Researcher: A phenylalanine sits on a strand of the target, among valines and acidic side chains, at the site where this 89-residue minibinder docks. The target is glycine cleavage system protein H from Poribacteria bacterium.

Target sequence: MQLLSGIKYTKTHEWIIVTDEINWIATMGIAERVQLIHGDIVFIEMAVIGDEFEAEEIIGQINVVSGETIPIHIPVTGEVIEINELIEENVDVINQSPEGDGWVLKIAFESSVEFESLMDQDDYDMYEEDSDLDPEYLDDDEYDE

Starting binder: RRERKERQRAKRSERLFNIAVKSFNYYMREYKEAKKGGGSPEGEEFSEYTKQIMKVYLDLMKKYSEDNPENQKIVESLTKEFDDAVYNQ

Folding the sequences together gives this model.
């Protein structure tokens, strides 16, 4: 039985869930862990509708209250088909409901294998414990090419 | 096709600039109200928070105004307003 169900997470703290299995559409956003580590999100810049990306490419960025810029990566290869209009003028929706109303993009994706390879909640919780012991992950230069 | 995406990105840049300006003005009002509150610990903490947020929005406004002289004038004006409110009293 093929499972395109349940929330998935990336190592860079994005979440994604398939919201239309028939048309292969997923909804993605920023995991709550980002705010817990970095503080309030105060600004977001995302890709535009119609942009296409390969998995792990940078598709946008956020700014947090400290002034840090944190890149956002696409979890699966696909095309941006929708942007959450609520967050364009009220980014605090992300802080209040990061894995609900604070969703950021909808992606038309192509690979169930890419989606299934992502971490489920249990994997992500375990990854988070290990990441607290490995600060080099947080010092990656991925968003400053 | 490349030109259409560039126009979309330019429109997005202008929209993001305007959002940063609106947000800056909101927090400037909150900062000034917090300073009227008589210096309570909670008021001082909130005013430091809003000051830091305003700094972030000034940087973002600068970023999204680089190719627009009219928007650069707005940034100069809001930077002066910030300096007056925070440093010059």
């Amino acid at each position: 039985m093929q499972l395109l169900s349940g929330i998935k997470y990336t190592k860079t703290h994005e979440w994604i869930i398939v919201t239309d299995e028939i048309n292969w559409i997923a909804t993605m956003g920023i995991a709550e862990r980002v705010q817990l580590i970095h503080g309030d999100i105060v600004f977001i810049e995302m890709a535009v509708i119609g942009d296409e990306f390969e998995a792990e490419e940078i598709i946008g960025q956020i700014n947090v209250v400290s002034g840090e810029t944190i890149p956002i990566h696409i979890p699966v290869t696909g095309e941006v088909i929708e942007i959450n209009e609520l967050i364009e003028e009220n980014v605090d929706v992300i802080n209040q409901s990061p894995e609900g109303d604070g969703w950021v993009l909808k992606i038309a994706f192509e690979s169930s294998v890419e989606f299934e390879s992502l971490m489920d909640q249990d994997d992500y919780d375990m990854y988070e414990e290990d990441s607290d012991l490995d600060p080099e992950y947080l010092d990656d230069d991925e968003y400053d090419e | 096709r490349r030109e259409r995406k560039e126009r979309q990105r330019a429109k997005r840049s202008e929209r993001l600039f305007n959002i940063a300006v609106k947000s800056f003005n909101y927090y400037m009002r909150e900062y000034k109200e917090a300073k009227k509150g008589g210096g309570s610990p909670e008021g001082e903490e909130f005013s430091e928070y809003t000051k830091q947020i305003m700094k972030v929005y000034l940087d973002l406004m600068k970023k999204y105004s680089e190719d627009n002289p009219e928007n650069q004038k707005i940034v100069e004006s809001l930077t002066k307003e910030f300096d007056d409110a925070v440093y010059n009293q």

How do the two meet?

Modeller: Every structure and binding effect here is a computed prediction, not a measurement. That phenylalanine is the target's F43, and the binder's L16, Y57, L60 and Y64 gather around it. Binder helix 1 offers lysines and arginines to the target's E45, D51, E88 and E89, while helix 2 lies across the target's V42 and V65.

Researcher: The starting binder is the current lead. What does R to W at position 12, in helix 1, do to it?

Modeller: Predicted affinity falls sharply. Binder R12 forms a salt bridge with target E45 and a hydrogen bond to the target's M46 backbone. Tryptophan rests against target M46 and V48 but makes neither bond, and binder K5 loses target D51. Nonpolar bulk seems a poor substitute for charge here.

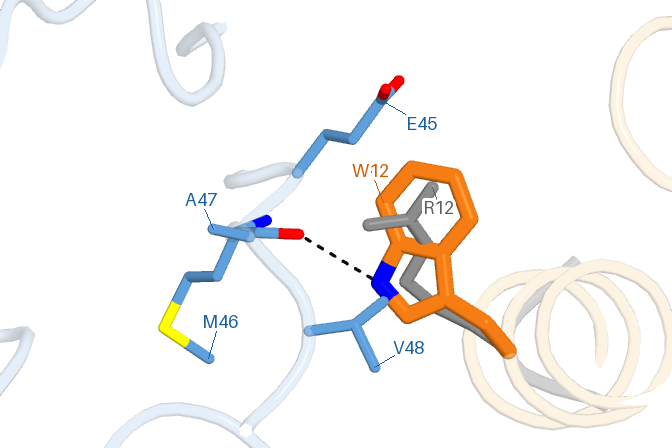
R to W at position 12 near target E45, M46 and V48, with the old side chain gray, the new one orange and target residues blue. These views use one predicted model apiece and draw its polar contacts as dashes; the text follows the consensus of the predictions, so the two can differ.

Researcher: What about A to K at position 20, K to M at position 22 and K to F at position 63?

Modeller: That candidate ranks far lower, and it docks differently. Binder K20 pairs with target D40 and M22 meets target V65, but the salt bridges from binder K22 to target E89 and from binder K63 to target E45 are gone. Removing both lysines may cost the original orientation.

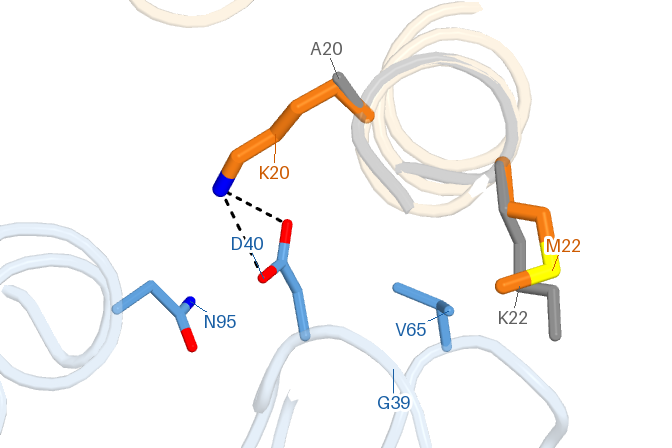
A to K at position 20 and K to M at position 22 near target D40 and V65, with the old binder laid onto the new pose.

Researcher: And R to M at position 15, I to E at position 53 and L to F at position 60?

Modeller: It is far inferior by the score, with no reliable placement to inspect. In the current lead, binder R15 pairs with target E88, I53 covers target V42 and V65, and L60 meets target F43 and N63. Losing a positive charge while setting a carboxylate against valines is plausibly costly.

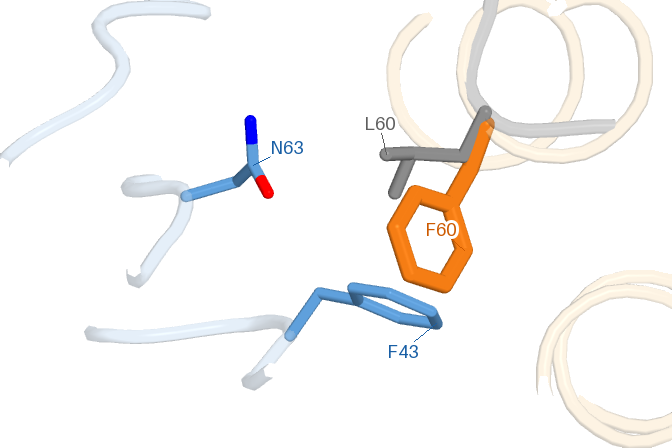
L to F at position 60 near target F43 and N63, with the variant laid onto the earlier design's pose.

Researcher: Suppose we take R to S at position 1, R to P at position 2 and L to Y at position 16.

Modeller: This ranks better and becomes the current lead. Binder Y16 keeps leucine's contacts with target F43 and E45, and adds a hydrogen bond to the target's M46 backbone, although binder R12 stops packing against target E45. Positions 1 and 2 have no lasting target contact before or after, so tyrosine is the likeliest contributor, but it is not tested alone.

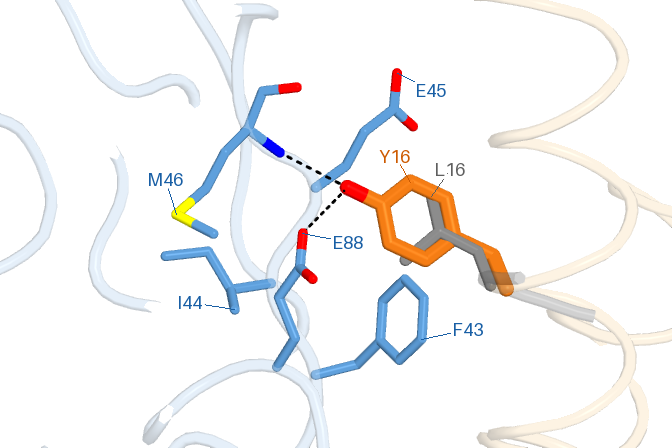
L to Y at position 16 beside target F43, E45, M46 and E88.

Researcher: How does Y to H at position 64, in helix 2, fare?

Modeller: It is predicted to strengthen binding and is carried forward. Histidine keeps the hydrogen bond to target E45 and gives up contact with target F43. Binder R12 loses its salt bridge to target E45, while R15 gains one to target E89 and K5 bonds to the target's G50 backbone. The smaller ring may let helix 1 settle differently.

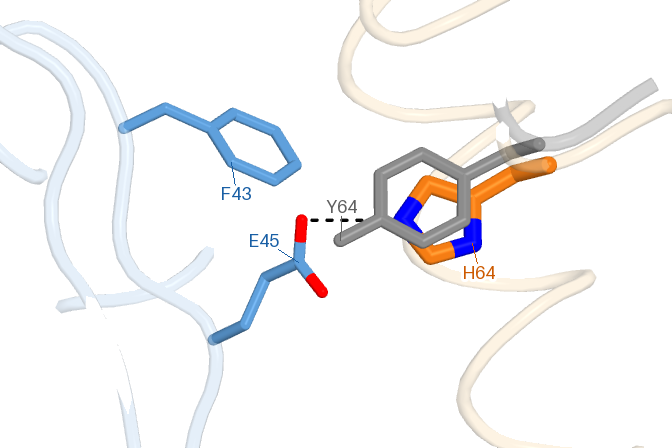
Y to H at position 64 beside target F43 and E45.

Researcher: Staying in helix 2, what of Q to K at position 52, I to A at position 53 and Y to F at position 57?

Modeller: The candidate ranks higher, so the current lead takes all three. Binder F57 gives up tyrosine's hydrogen bond to the target's V42 backbone and lies against both V42 and F43. Binder A53 withdraws from target V42, and position 52 still only grazes target V65. Phenylalanine may suit this nonpolar patch, though the credit cannot be divided.

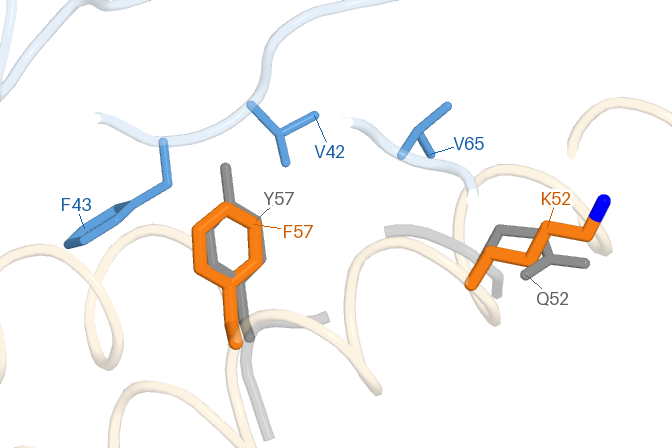
Y to F at position 57 and Q to K at position 52 near target V42, F43 and V65.

Researcher: What happens with A to G at position 53, F to S at position 57 and K to R at position 63?

Modeller: It ranks much worse, and its docking is uncertain. Arginine could in principle preserve binder K63's salt bridge to target E45. However, serine removes the ring covering target V42 and F43, and glycine tends to loosen helices, so I suspect those two.

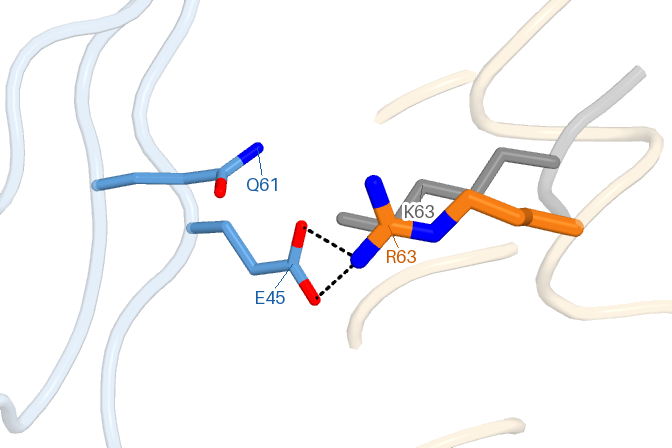
K to R at position 63 near target E45 and Q61.

Researcher: Then R to Y at position 15, I to T at position 19 and K to P at position 52?

Modeller: Predicted affinity falls steeply. Binder Y15 bonds to the target's E88 backbone but lacks arginine's salt bridges to E88 and E89. Binder T19 keeps only target F43, where isoleucine also reaches those glutamates, and binder Y16 loses target E88. Proline meets target V65 but may strain helix 2.

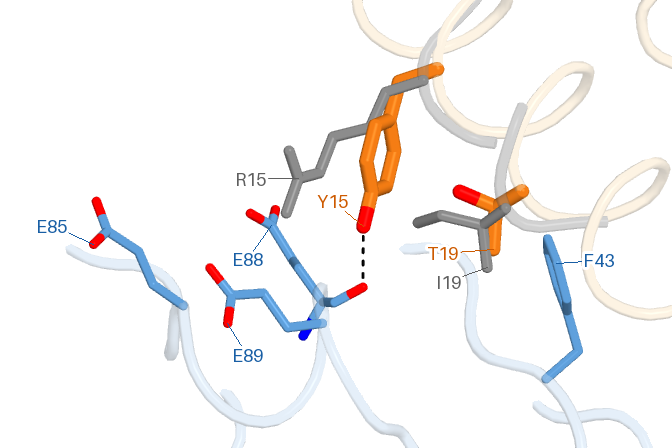
R to Y at position 15 and I to T at position 19 near target F43, E85, E88 and E89.

Researcher: How about R to L at position 9, R to K at position 12 and L to Y at position 60?

Modeller: It ranks about level, and the current lead stays. Binder L9 loses arginine's contacts with target V48 and D51. Binder K12 pairs with target E45, whereas R12 in the current lead pairs with E85 and E88. Binder Y60 keeps target F43 and adds a hydrogen bond to E45. Gains and losses may cancel.

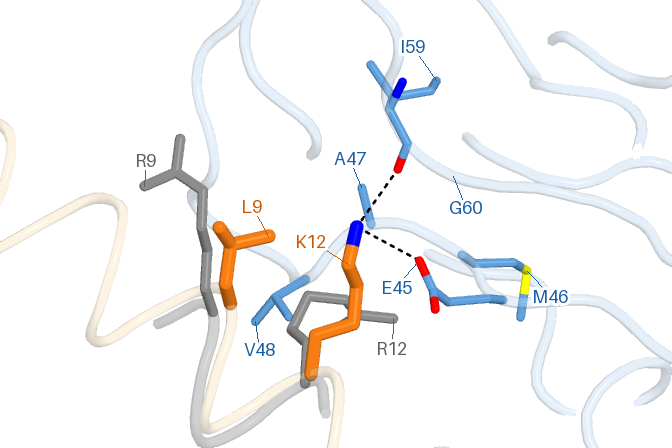
R to K at position 12 and R to L at position 9 near target E45, V48 and I59, with the old binder laid onto the new pose.

Researcher: Consider R to I at position 12, Y to L at position 16 and F to Y at position 57.

Modeller: That is predicted to weaken binding greatly. Binder Y57 regains its bond to the target's V42 backbone, but I12 loses the salt bridges to target E85 and E88, and L16 cannot hydrogen-bond to target M46 or E88. Binder R9 and R15 also lose salt bridges, suggesting that helix 1's polar contacts depend on one another.

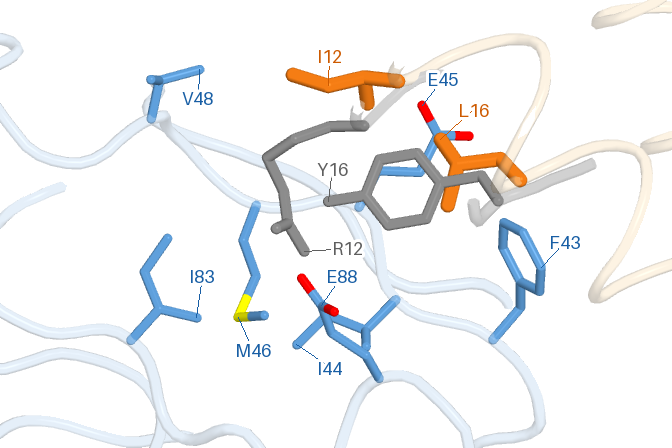
Y to L at position 16 and R to I at position 12 near target F43, M46, V48 and E88.

Researcher: What about R to M at position 4 alone?

Modeller: Predicted affinity is essentially unchanged, so the current lead stands. Neither side chain holds a contact with the target from this early part of helix 1, which probably explains the indifference.

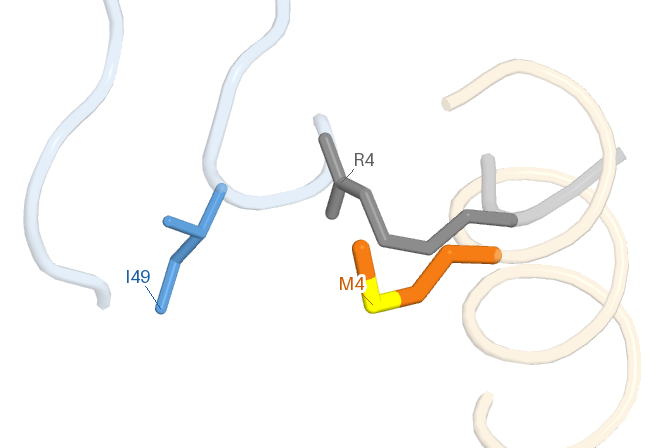
R to M at position 4, shown with target I49.

Researcher: And R to F at position 4, Y to V at position 16 and A to I at position 53?

Modeller: The candidate ranks far lower. Binder F4 stays clear of the target and I53 reaches target V42. Binder V16 retains target F43 but loses tyrosine's contacts with E45, M46 and E88. That short side chain, with no hydroxyl, is the likeliest cause.

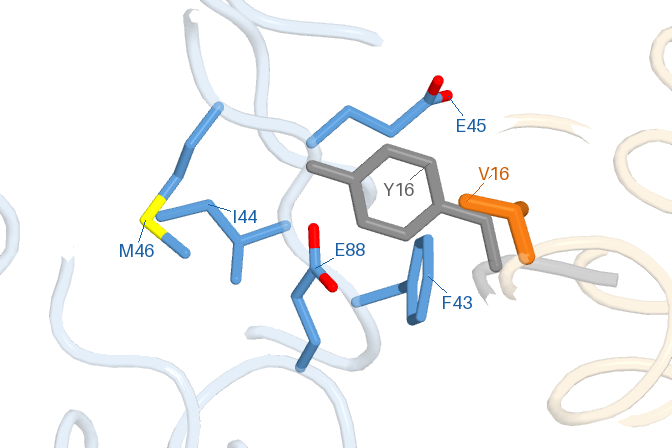
Y to V at position 16 near target F43, E45, M46 and E88.

Researcher: What does R to Y at position 12 do by itself?

Modeller: It is inferior by the score. Tyrosine keeps target V48 but not the salt bridges to E85 and E88. Binder R9 also parts from target D51, and R15 from target E89. As with tryptophan, covering the valine apparently cannot make up for the charge.

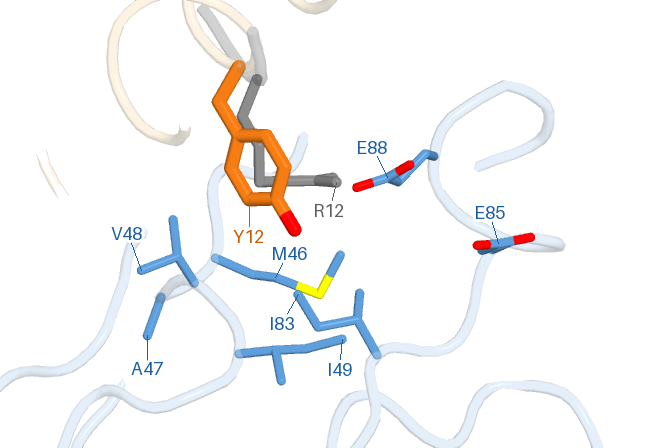
R to Y at position 12 near target V48, E85 and E88.

Researcher: Take Y to M at position 16, L to W at position 60 and H to Y at position 64.

Modeller: It ranks far worse, and no dependable binding arrangement emerges. Methionine cannot supply binder Y16's hydrogen bonds, tryptophan may crowd target F43 and N63, and tyrosine at position 64 undoes a favorable mutation. Their separate effects are unknown.

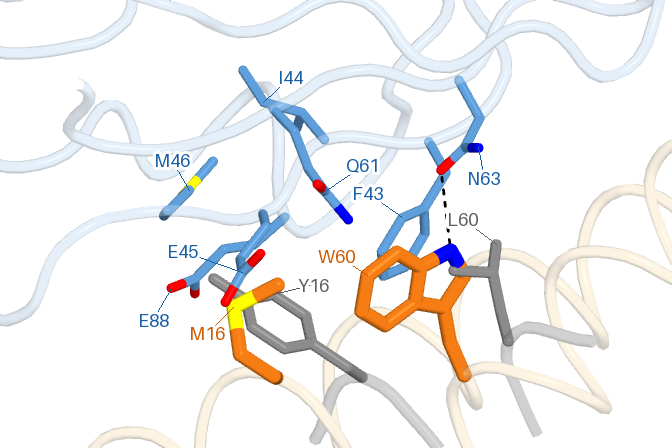
Y to M at position 16 and L to W at position 60 near target F43, M46, N63 and E88.

Researcher: What about K to Y at position 5, Q to E at position 8 and K to I at position 52?

Modeller: Predicted affinity falls a long way. Binder Y5 loses lysine's links to target G50 and D51, and E8 leaves target V48, while I52 only brushes target V65 and S66. The binder also becomes less positive, which probably suits this acidic surface poorly.

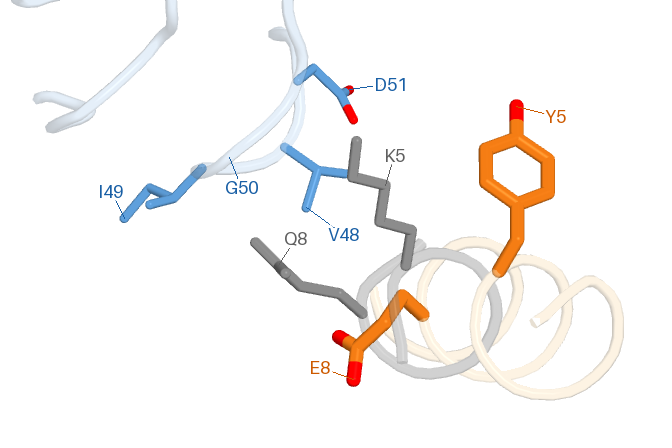
K to Y at position 5 and Q to E at position 8 near target V48, G50 and D51.

Researcher: And K to L at position 52, A to W at position 53 and V to Y at position 56?

Modeller: That candidate is far inferior by the score, and its position on the target is unresolved. In the current lead, binder V56 rests against target V65 and A53 skims it. Two large rings here may prevent helix 2 from lying close.

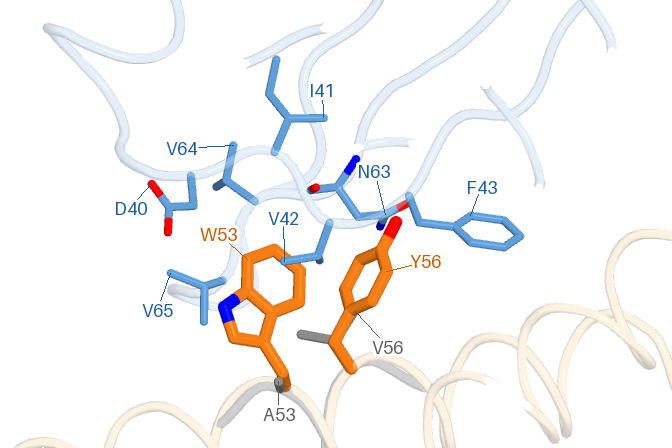
V to Y at position 56 and A to W at position 53 near target V42 and V65, with the variant laid onto the earlier design's pose.

Researcher: How does A to K at position 53 compare?

Modeller: It ranks lower. Lysine reaches target V42, which alanine does not, but finds no acidic partner, and binder R15 stops packing against target E89. An unpaired charge beside valines is a plausible penalty, even on an acidic target.

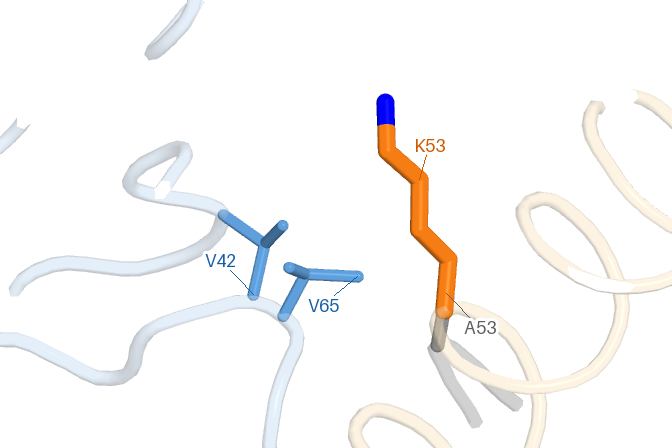
A to K at position 53 near target V42 and V65.

Researcher: What of Y to R at position 49, A to I at position 53 and F to M at position 57?

Modeller: It ties, roughly, and the current lead is kept. Binder R49 replaces a hydrogen bond to target D40 with a salt bridge and still meets V65. Binder I53 covers target V42 and V65, and M57 keeps target V42 and F43. The patch seems to accept different nonpolar combinations.

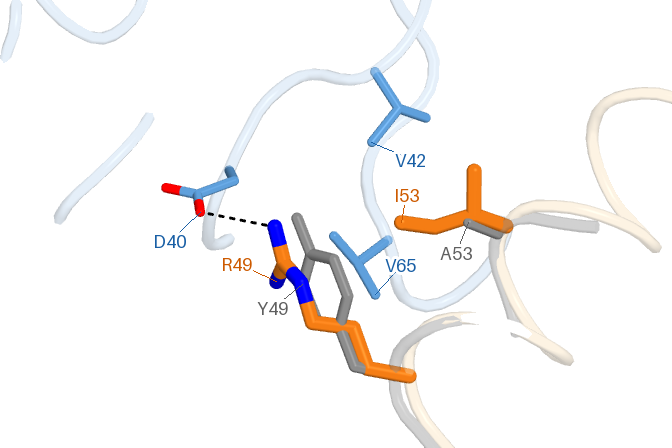
Y to R at position 49 and A to I at position 53 near target D40, V42 and V65.

Researcher: And R to H at position 12, Y to F at position 49 and K to L at position 52?

Modeller: Those mutations are predicted to weaken binding markedly. Binder H12, shorter and mostly neutral, keeps target V48 without bridging to E85 or E88. Binder F49 loses the hydrogen bond to target D40, and L52, like lysine, hardly reaches target V65. The lost polar contacts probably account for it.

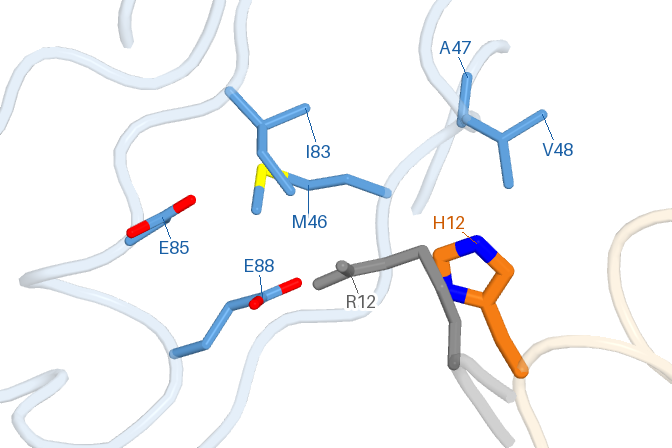
R to H at position 12 near target V48, E85 and E88.

Researcher: Which design comes out best overall?

Modeller: The current lead, carrying S1, P2, Y16, K52, A53, F57 and H64. It ranks far higher than the starting binder, and its interface is predicted with confidence.

Final binder: SPERKERQRAKRSERYFNIAVKSFNYYMREYKEAKKGGGSPEGEEFSEYTKKAMKVFLDLMKKHSEDNPENQKIVESLTKEFDDAVYNQ

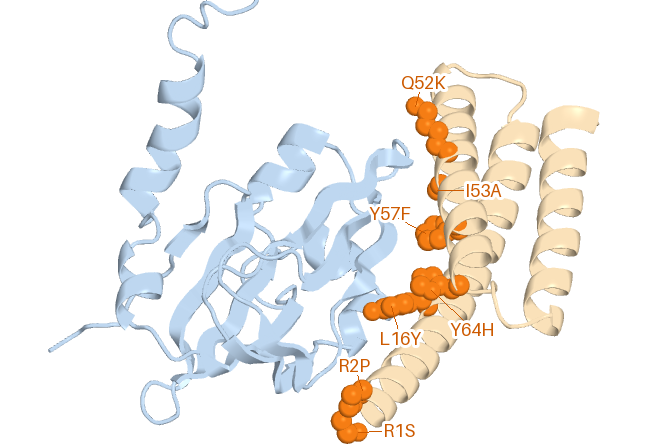
The whole final complex, with the target pale blue, the binder pale orange and side chains that differ from the start as orange spheres.

Researcher: So what does this target want from a binder?

Modeller: The predictions favor nonpolar cover for target V42, F43 and V65, surrounded by polar partners for the acids. Binder I19, V56, F57 and L60 provide that cover. Binder Y16 joins the two chemistries, contacting target F43 while hydrogen-bonding to E88 and the M46 backbone.

Along helix 1, they favor long, positive side chains: binder K5 and R9 for target D51, R12 for target E85 and E88, and R15 for target E88 and E89. Along helix 2, binder K63 and H64 engage target E45, and tyrosine or arginine at position 49 serves target D40.

The clearest things to avoid are an uncharged ring at binder position 12 and lysine at position 53. Less certainly, because the mutations come in groups, the predictions also disfavor losing the tyrosine at position 16, removing the lysine at position 5 or the arginine at position 15, shrinking position 57 to serine, and placing large rings at positions 53 and 56.